Scientist: The target is urease accessory protein UreE from Sphingobacterium, possibly just one domain: MIFIEKLPQDLVVQQNEVDFLELEWYEVNRTYLKRKTVLGVPVKIQWTEKLTLQDGQVIYQDEGVSIRIRIKECLCILLTSDSIHTIGKFCYDVGNRHLPIFQVSDQRIAVSYDARLFQALKEKYEDQVVLEEMKLLPNTALKAFGNFI

The starting design is a 77-residue minibinder: SREEIREEFRDFIRRNASRIREQNVPEEQTPLFLLQALGAQYGRSPRGEDLADFFLELMEDNPEELKALIREALERQ

Modelled complex:
């Protein structure tokens, strides 16, 4: 079992075997995690300070292996629009759900799937709102009243 | 009236000023941050819709006025 309390200080760019610890997007700021890597290595994480893990971040490295975070794709509600008015209205509409909103690009806004939320948004925004599998990256989050990021 | 809505919008920004500062919200993201916060605080109330419409009209039609209003409200805590 690999025990991790802090990020590696000296990252070595070598041809080590690369392993991944897969996380849901809402797990990136937890102080404690116990999980197996993709290659089956058991890992216990207990951060000594608050961290928000990023996709691809190295959390463990030795001479034989490096372990990187891989944020899993999830089903998302995606709004696509060229209208700042439409993008703004979407943020207002989702705001009362107290969910993080992710600005994927200037024209693309995402939130994690919820069936009731999707039904309401689809009725209002029609073909501008679709379902898509994607990674919800912490550094794209609007942090107004979300507790996860 | 529009004046009443504008004043309530200023008060709303002031109530959120500490969170904007503490979370280091970039100036360019502040309008979307505030719209999310408005939805969270007012829900689907008629007043929330009035404030949102005012806000959205400024974002689209007069973004410099919106920017100035936000800056003024954040400076006069």
């Amino acid at each position: 079992m690999i025990f991790i309390e802090k990020l590696p200080q000296d990252l070595v760019v070598q041809q080590n075997e690369v392993d991944f610890l897969e996380l849901e997007w809402y797990e990136v700021n937890r102080t404690y995690l116990k999980r197996k890597t993709v290659l089956g290595v058991p890992v216990k994480i207990q951060w000594t300070e608050k961290l928000t893990l990023q996709d691809g971040q190295v959390i463990y490295q030795d001479e034989g292996v490096s372990i990187r975070i891989r944020i899993k794709e999830c089903l998302c509600i995606l709004l696509t629009s060229d209208s700042i008015h439409t993008i703004g209205k979407f943020c207002y509409d989702v705001g009362n759900r107290h969910l993080p909103i992710f600005q994927v690009s200037d024209q693309r806004i995402a939130v994690s799937y919820d069936a009731r939320l999707f039904q309401a948004l689809k009725e209002k925004y029609e073909d501008q709102v679709v379902l898509e599998e994607m990674k919800l990256l912490p550094n794209t989050a609007l942090k107004a009243f979300g507790n996860f990021i | 009236s529009r004046e009443e809505i504008r004043e309530e919008f200023r008060d709303f920004i002031r109530r959120n000023a500490s969170r904007i500062r503490e979370q280091n919200v970039p100036e360019e993201q502040t309008p979307l941050f505030l719209l999310q916060a408005l939805g969270a605080q007012y829900g689907r109330s008629p007043r929330g819709e009035d404030l949102a419409d005012f806000f959205l009209e400024l974002m689209e039609d007069n973004p410099e006025e919106l920017k100035a209003l936000i800056r003024e409200a954040l400076e006069r805590q």

Where does it sit?

Colleague: Mainly, its second and third helices lie against the target's helix from Ile84 to Asn96 and loop residues around Leu99 and Ala144. Every residue we number above 77 is the target's; the rest are the binder's. All structures and binding changes here are computed predictions, not observations.

Scientist: What about phenylalanine 33 to isoleucine with glutamine 36 to phenylalanine? In the second helix, Phe33 touches the target's Lys143 and Ala144, while Gln36 hydrogen-bonds to the backbone of Leu99 and Ala144.

Colleague: The score is essentially unchanged. Ile33 meets Leu142, and Phe36 fills space around Cys91, Leu99 and Ile101, perhaps offsetting the lost hydrogen bonds.

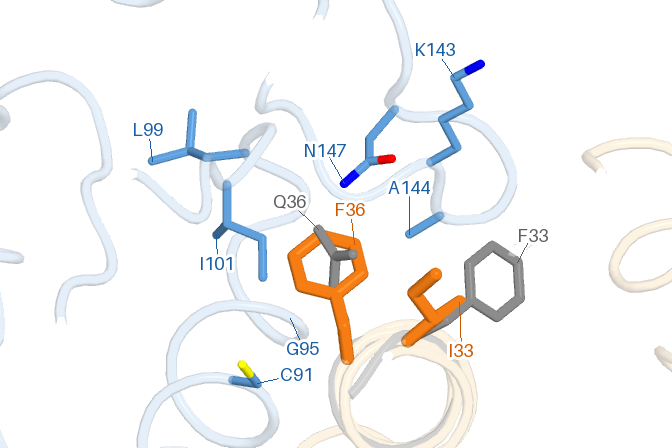
Positions 33 and 36 near Cys91, Leu99 and Ala144, with old side chains gray, new ones orange and target residues blue. Dashes in these pictures mark polar contacts in a single prediction; the description keeps to bonds found in a majority of the models.

Scientist: And leucine 38 to asparagine with glycine 43 to arginine? Leu38 rests against the target's Tyr92, which also hydrogen-bonds to the backbone of loop residue Gly43.

Colleague: That variant is far inferior by the score. Asn38 still touches Tyr92, but Arg43 only grazes Asn96, and both Gly43's and Gly48's bonds to Tyr92 disappear. Either edit could disturb the tyrosine's cradle.

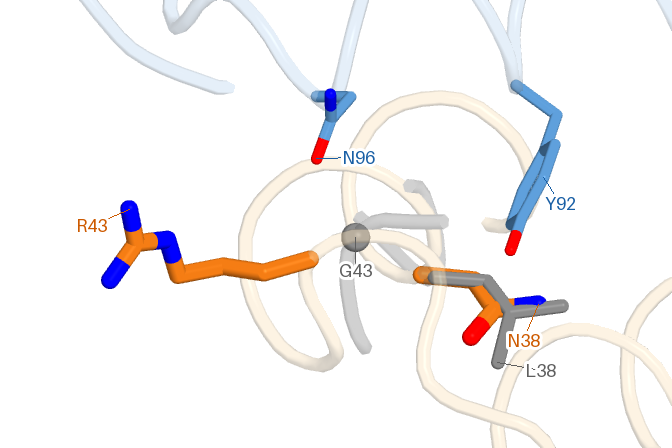
Leucine 38 to asparagine and glycine 43 to arginine, with Tyr92 and Asn96.

Scientist: Alanine 52, in the third helix, also touches Tyr92. Suppose it goes to glutamate?

Colleague: Predicted affinity holds steady. Glu52 keeps the contact but approaches the like-charged Asp93, and the binder's Glu49 loses Tyr92 and its salt bridge to Lys89. New packing by Arg44 on Tyr92 may compensate.

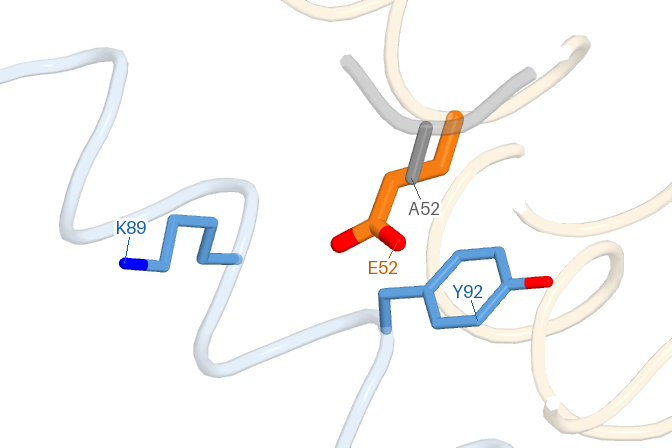
Alanine 52 to glutamate, beside Lys89 and Tyr92.

Scientist: How about leucine 38 to tyrosine with alanine 40 to proline? Leu38 contacts Tyr92; Ala40 only brushes Gly95, Asn96 and His98.

Colleague: The pair is expected to reduce affinity sharply. Tyr38 meets Tyr92 and Pro40 meets Gly95, but hydrogen bonds from Gln36 to Leu99 and Glu49 to Tyr92 vanish. Proline may distort the second helix, though the edits' effects are entangled.

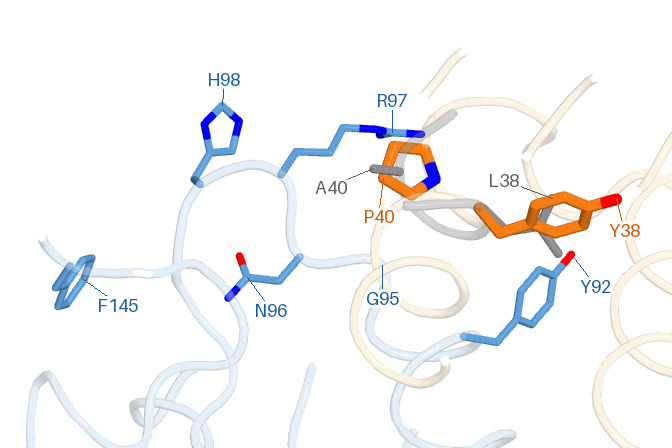
Leucine 38 to tyrosine and alanine 40 to proline, near Tyr92, Gly95 and His98.

Scientist: What of methionine 59 to leucine, where the third helix touches the target's Ile84?

Colleague: It is superior by the score and becomes the best design so far, carried into the next variants. Leu59 touches the same isoleucine; a less flexible, branched side chain may fit that hydrophobic spot better.

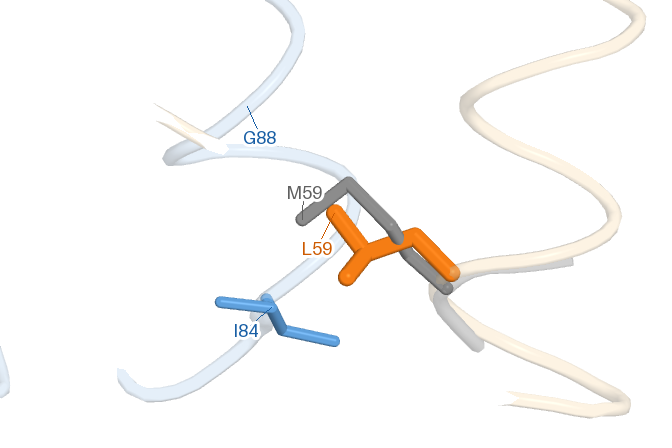
Methionine 59 to leucine, with Ile84 and Gly88.

Scientist: Then alanine 40 to threonine with leucine 56 to asparagine? Ala40 skims the Gly95 region, and Leu56 lies across His85, Gly88 and Lys89.

Colleague: By the score, this is much inferior. Thr40 bonds to Gly95's backbone, but Asn56 loses Lys89, and the binder's Gly39 loses its backbone bond with Asn96. Putting a polar amide on a packing surface may be costly, though neither edit is isolated.

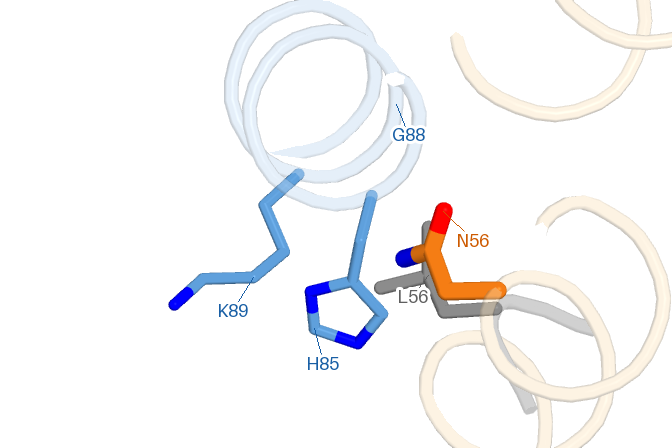
Leucine 56 to asparagine, against His85, Gly88 and Lys89.

Scientist: Take leucine 35 to alanine with alanine 52 to leucine. Both touch Tyr92, and Leu35 also covers Gly88.

Colleague: Affinity is expected to stay similar. Ala35 keeps only Gly88, Leu52 contacts Tyr92, and backbone bonds from Gly39, Gly48 and Glu49 drop out. The contacts don't explain that tolerance.

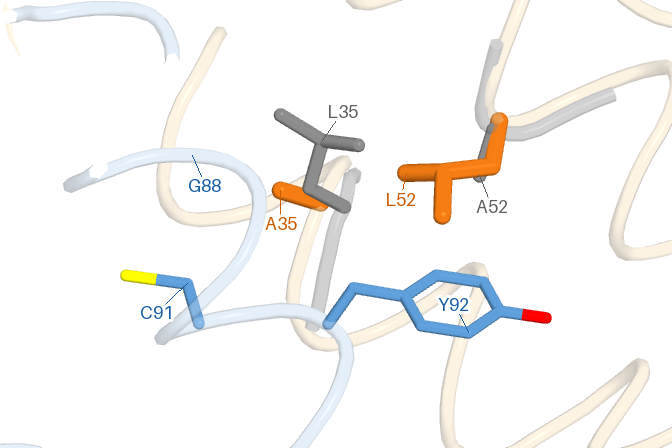
Leucine 35 to alanine and alanine 52 to leucine, around Gly88 and Tyr92.

Scientist: Glutamine 36 to valine? Here Gln36 bonds to Leu99's backbone and touches Ile101.

Colleague: The score hardly moves. Val36 nestles among Cys91, Ile101, Leu142 and Ala144, suggesting again that hydrophobic packing can replace hydrogen bonding here.

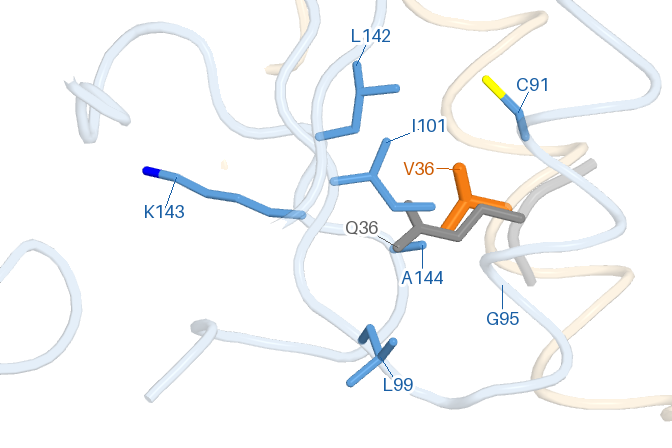
Glutamine 36 to valine, among Cys91, Ile101, Leu142 and Ala144.

Scientist: Glutamate 60 leans on the target's His85. What if it becomes asparagine?

Colleague: No real change in affinity is predicted. Asn60 touches Ile84 and His85, so the negative charge seems dispensable.

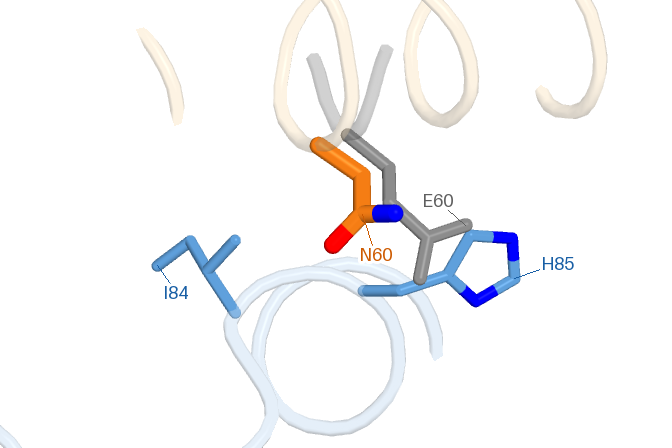
Glutamate 60 to asparagine, beside Ile84 and His85.

Scientist: And arginine 19 to tyrosine, in the first helix? Arg19 has no lasting target contact.

Colleague: It scores about level. Tyr19 reaches Lys143 and Asn147 and bonds to Ala144's backbone, but the binder's Gln23 loses its own bond there, so this may be just an exchange.

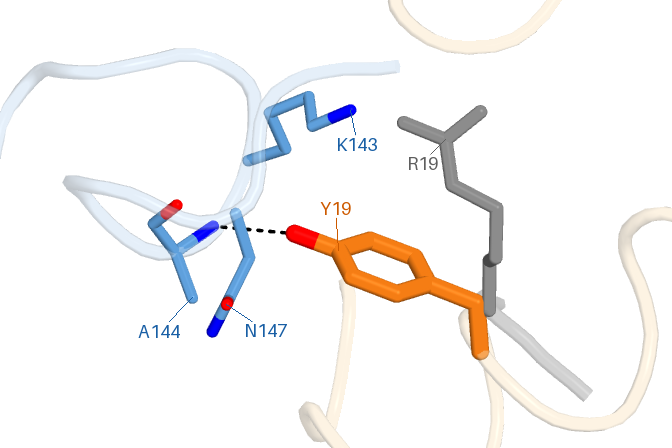
Arginine 19 to tyrosine, near Lys143, Ala144 and Asn147.

Scientist: Consider alanine 40 to leucine with glutamate 49 to leucine. Ala40 lies lightly near Gly95; Glu49 pairs with Lys89, touches Tyr92 and bonds to it through the backbone.

Colleague: Together they are expected to reduce affinity. Leu40 gains His98, Phe145 and a backbone bond with Gly95, while Leu49 scarcely reaches Tyr92. Glu49's contacts also vanished with Glu52 at no apparent cost, so their loss alone may not explain this.

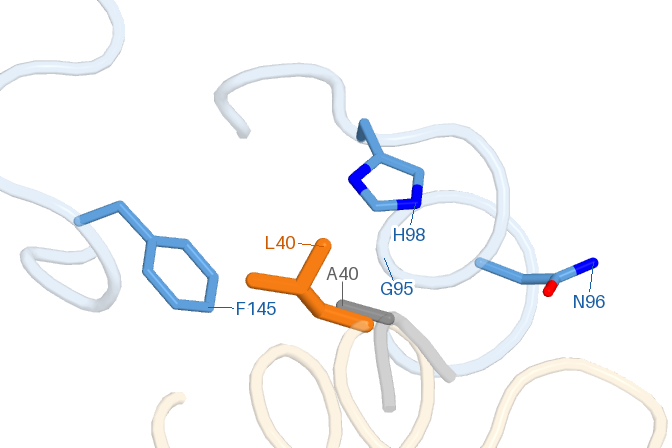
Alanine 40 to leucine, with Gly95, Asn96, His98 and Phe145.

Scientist: What does leucine 38 to tyrosine do alone, at its contact with Tyr92?

Colleague: It is inferior by the score. Tyr38 keeps the contact, while the binder's Leu35 loses its own. Leucine's size and shape probably suit this spot better than the ring's.

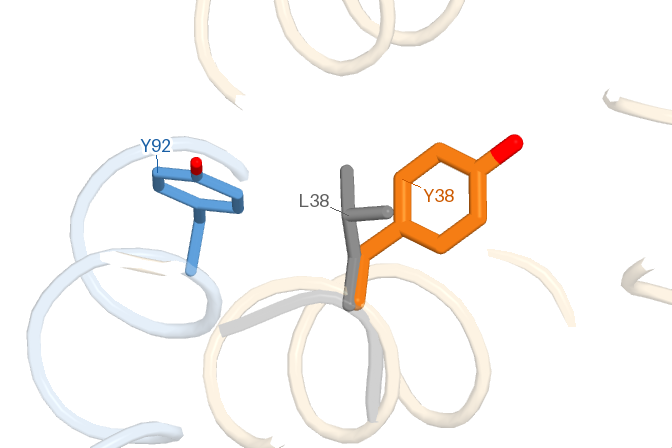
Leucine 38 to tyrosine, next to Tyr92.

Scientist: Leucine 59 to phenylalanine, against Ile84?

Colleague: That is expected to reduce affinity. Phe59 still touches Ile84. Since leucine also outscores methionine, shape seems to matter more than bulk.

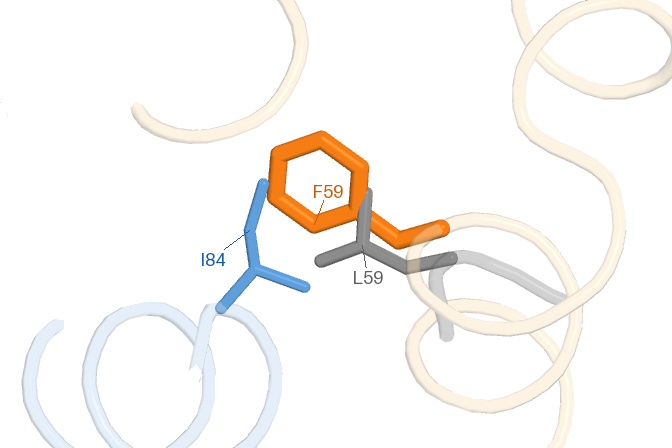
Leucine 59 to phenylalanine, facing Ile84.

Scientist: And aspartate 53 to valine? Asp53, in the third helix, only grazes Lys89.

Colleague: The score stays much the same. Val53 makes no persistent target contact, so this position probably contributes little.

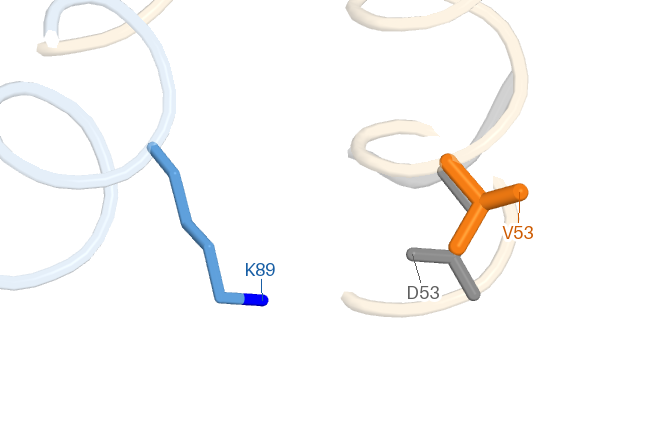
Aspartate 53 to valine, near Lys89.

Scientist: How about arginine 19 to leucine with glutamine 29 to histidine? Arg19 has no stable partner, and Gln29, in the second helix, just brushes Gln103.

Colleague: Predicted affinity is about equal. Leu19 meets Ala144 and Gly146, while His29 only skims Gln103 and Leu142, apparently adding little.

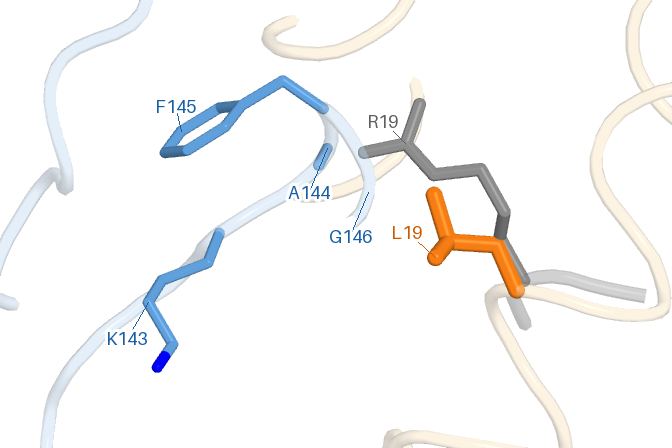
Arginine 19 to leucine, by Ala144 and Gly146.

Scientist: What about phenylalanine 9 to leucine with glutamine 29 to arginine? Phe9, in the first helix, has no regular target contact, and Gln29 hardly reaches Gln103.

Colleague: This variant is expected to enhance affinity, and both edits join the best design so far. Leu9 stays off the interface, while Arg29 bonds to the backbone of Asn139 and Ala141 and lies against Thr140 and Leu142. Arginine's reach and hydrogen-bond donors plausibly explain the gain, but Leu9 could contribute.

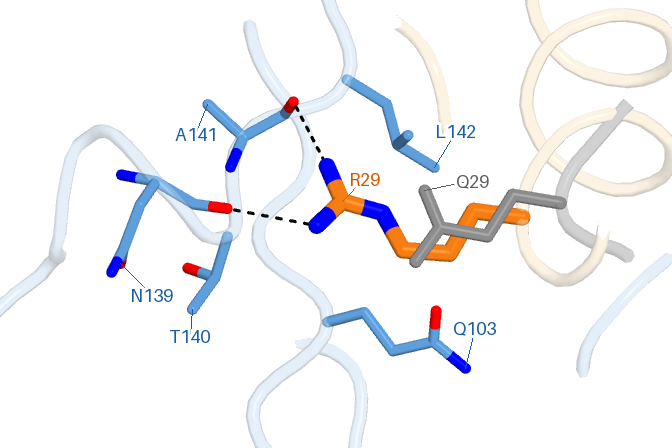
Glutamine 29 to arginine, with Asn139, Thr140, Ala141 and Leu142.

Scientist: And alanine 52 to leucine alone, where it touches Tyr92?

Colleague: There is no clear difference in score. Leu52 keeps the contact, while Glu49's backbone bond to Tyr92 goes. Extra bulk seems tolerated but unrewarded.

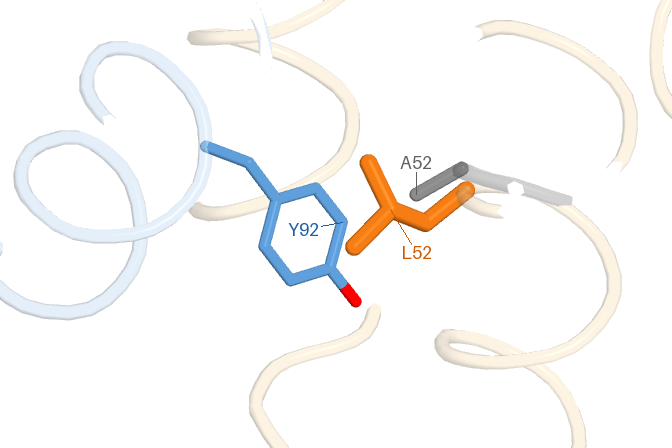
Alanine 52 to leucine, against Tyr92.

Scientist: Which design comes out best overall?

Colleague: The one combining methionine 59 to leucine, phenylalanine 9 to leucine and glutamine 29 to arginine. It is far superior to the start by the score, with a confidently predicted interface: SREEIREELRDFIRRNASRIREQNVPEERTPLFLLQALGAQYGRSPRGEDLADFFLELLEDNPEELKALIREALERQ

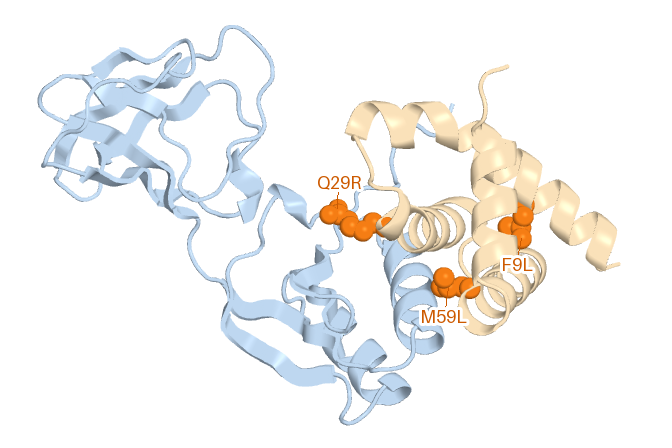
The final complex, with the target pale blue, the binder pale orange and side chains differing from the start as orange spheres.

Scientist: So what does this target want?

Colleague: The predictions favor hydrophobic packing along its helix: the binder's Leu59 on Ile84, Leu56 across His85 to Lys89, Leu32 on Ile87 and Cys91, and Leu38 on Tyr92. That tyrosine also hydrogen-bonds to the binder's backbone at Gly43, Gly48 and Glu49. At the target's Asn139 to Ala144 stretch, they favor long hydrogen-bond donors reaching the backbone, as Arg29, Gln23 and Gln36 do, though valine also serves at 36. Binder positions 19, 52, 53 and 60 appear permissive.

They argue against aromatic rings at 38 and 59. More tentatively, because these edits come only in pairs, they discourage asparagine at 38 or 56 and replacing Ala40, Gly43 or Glu49.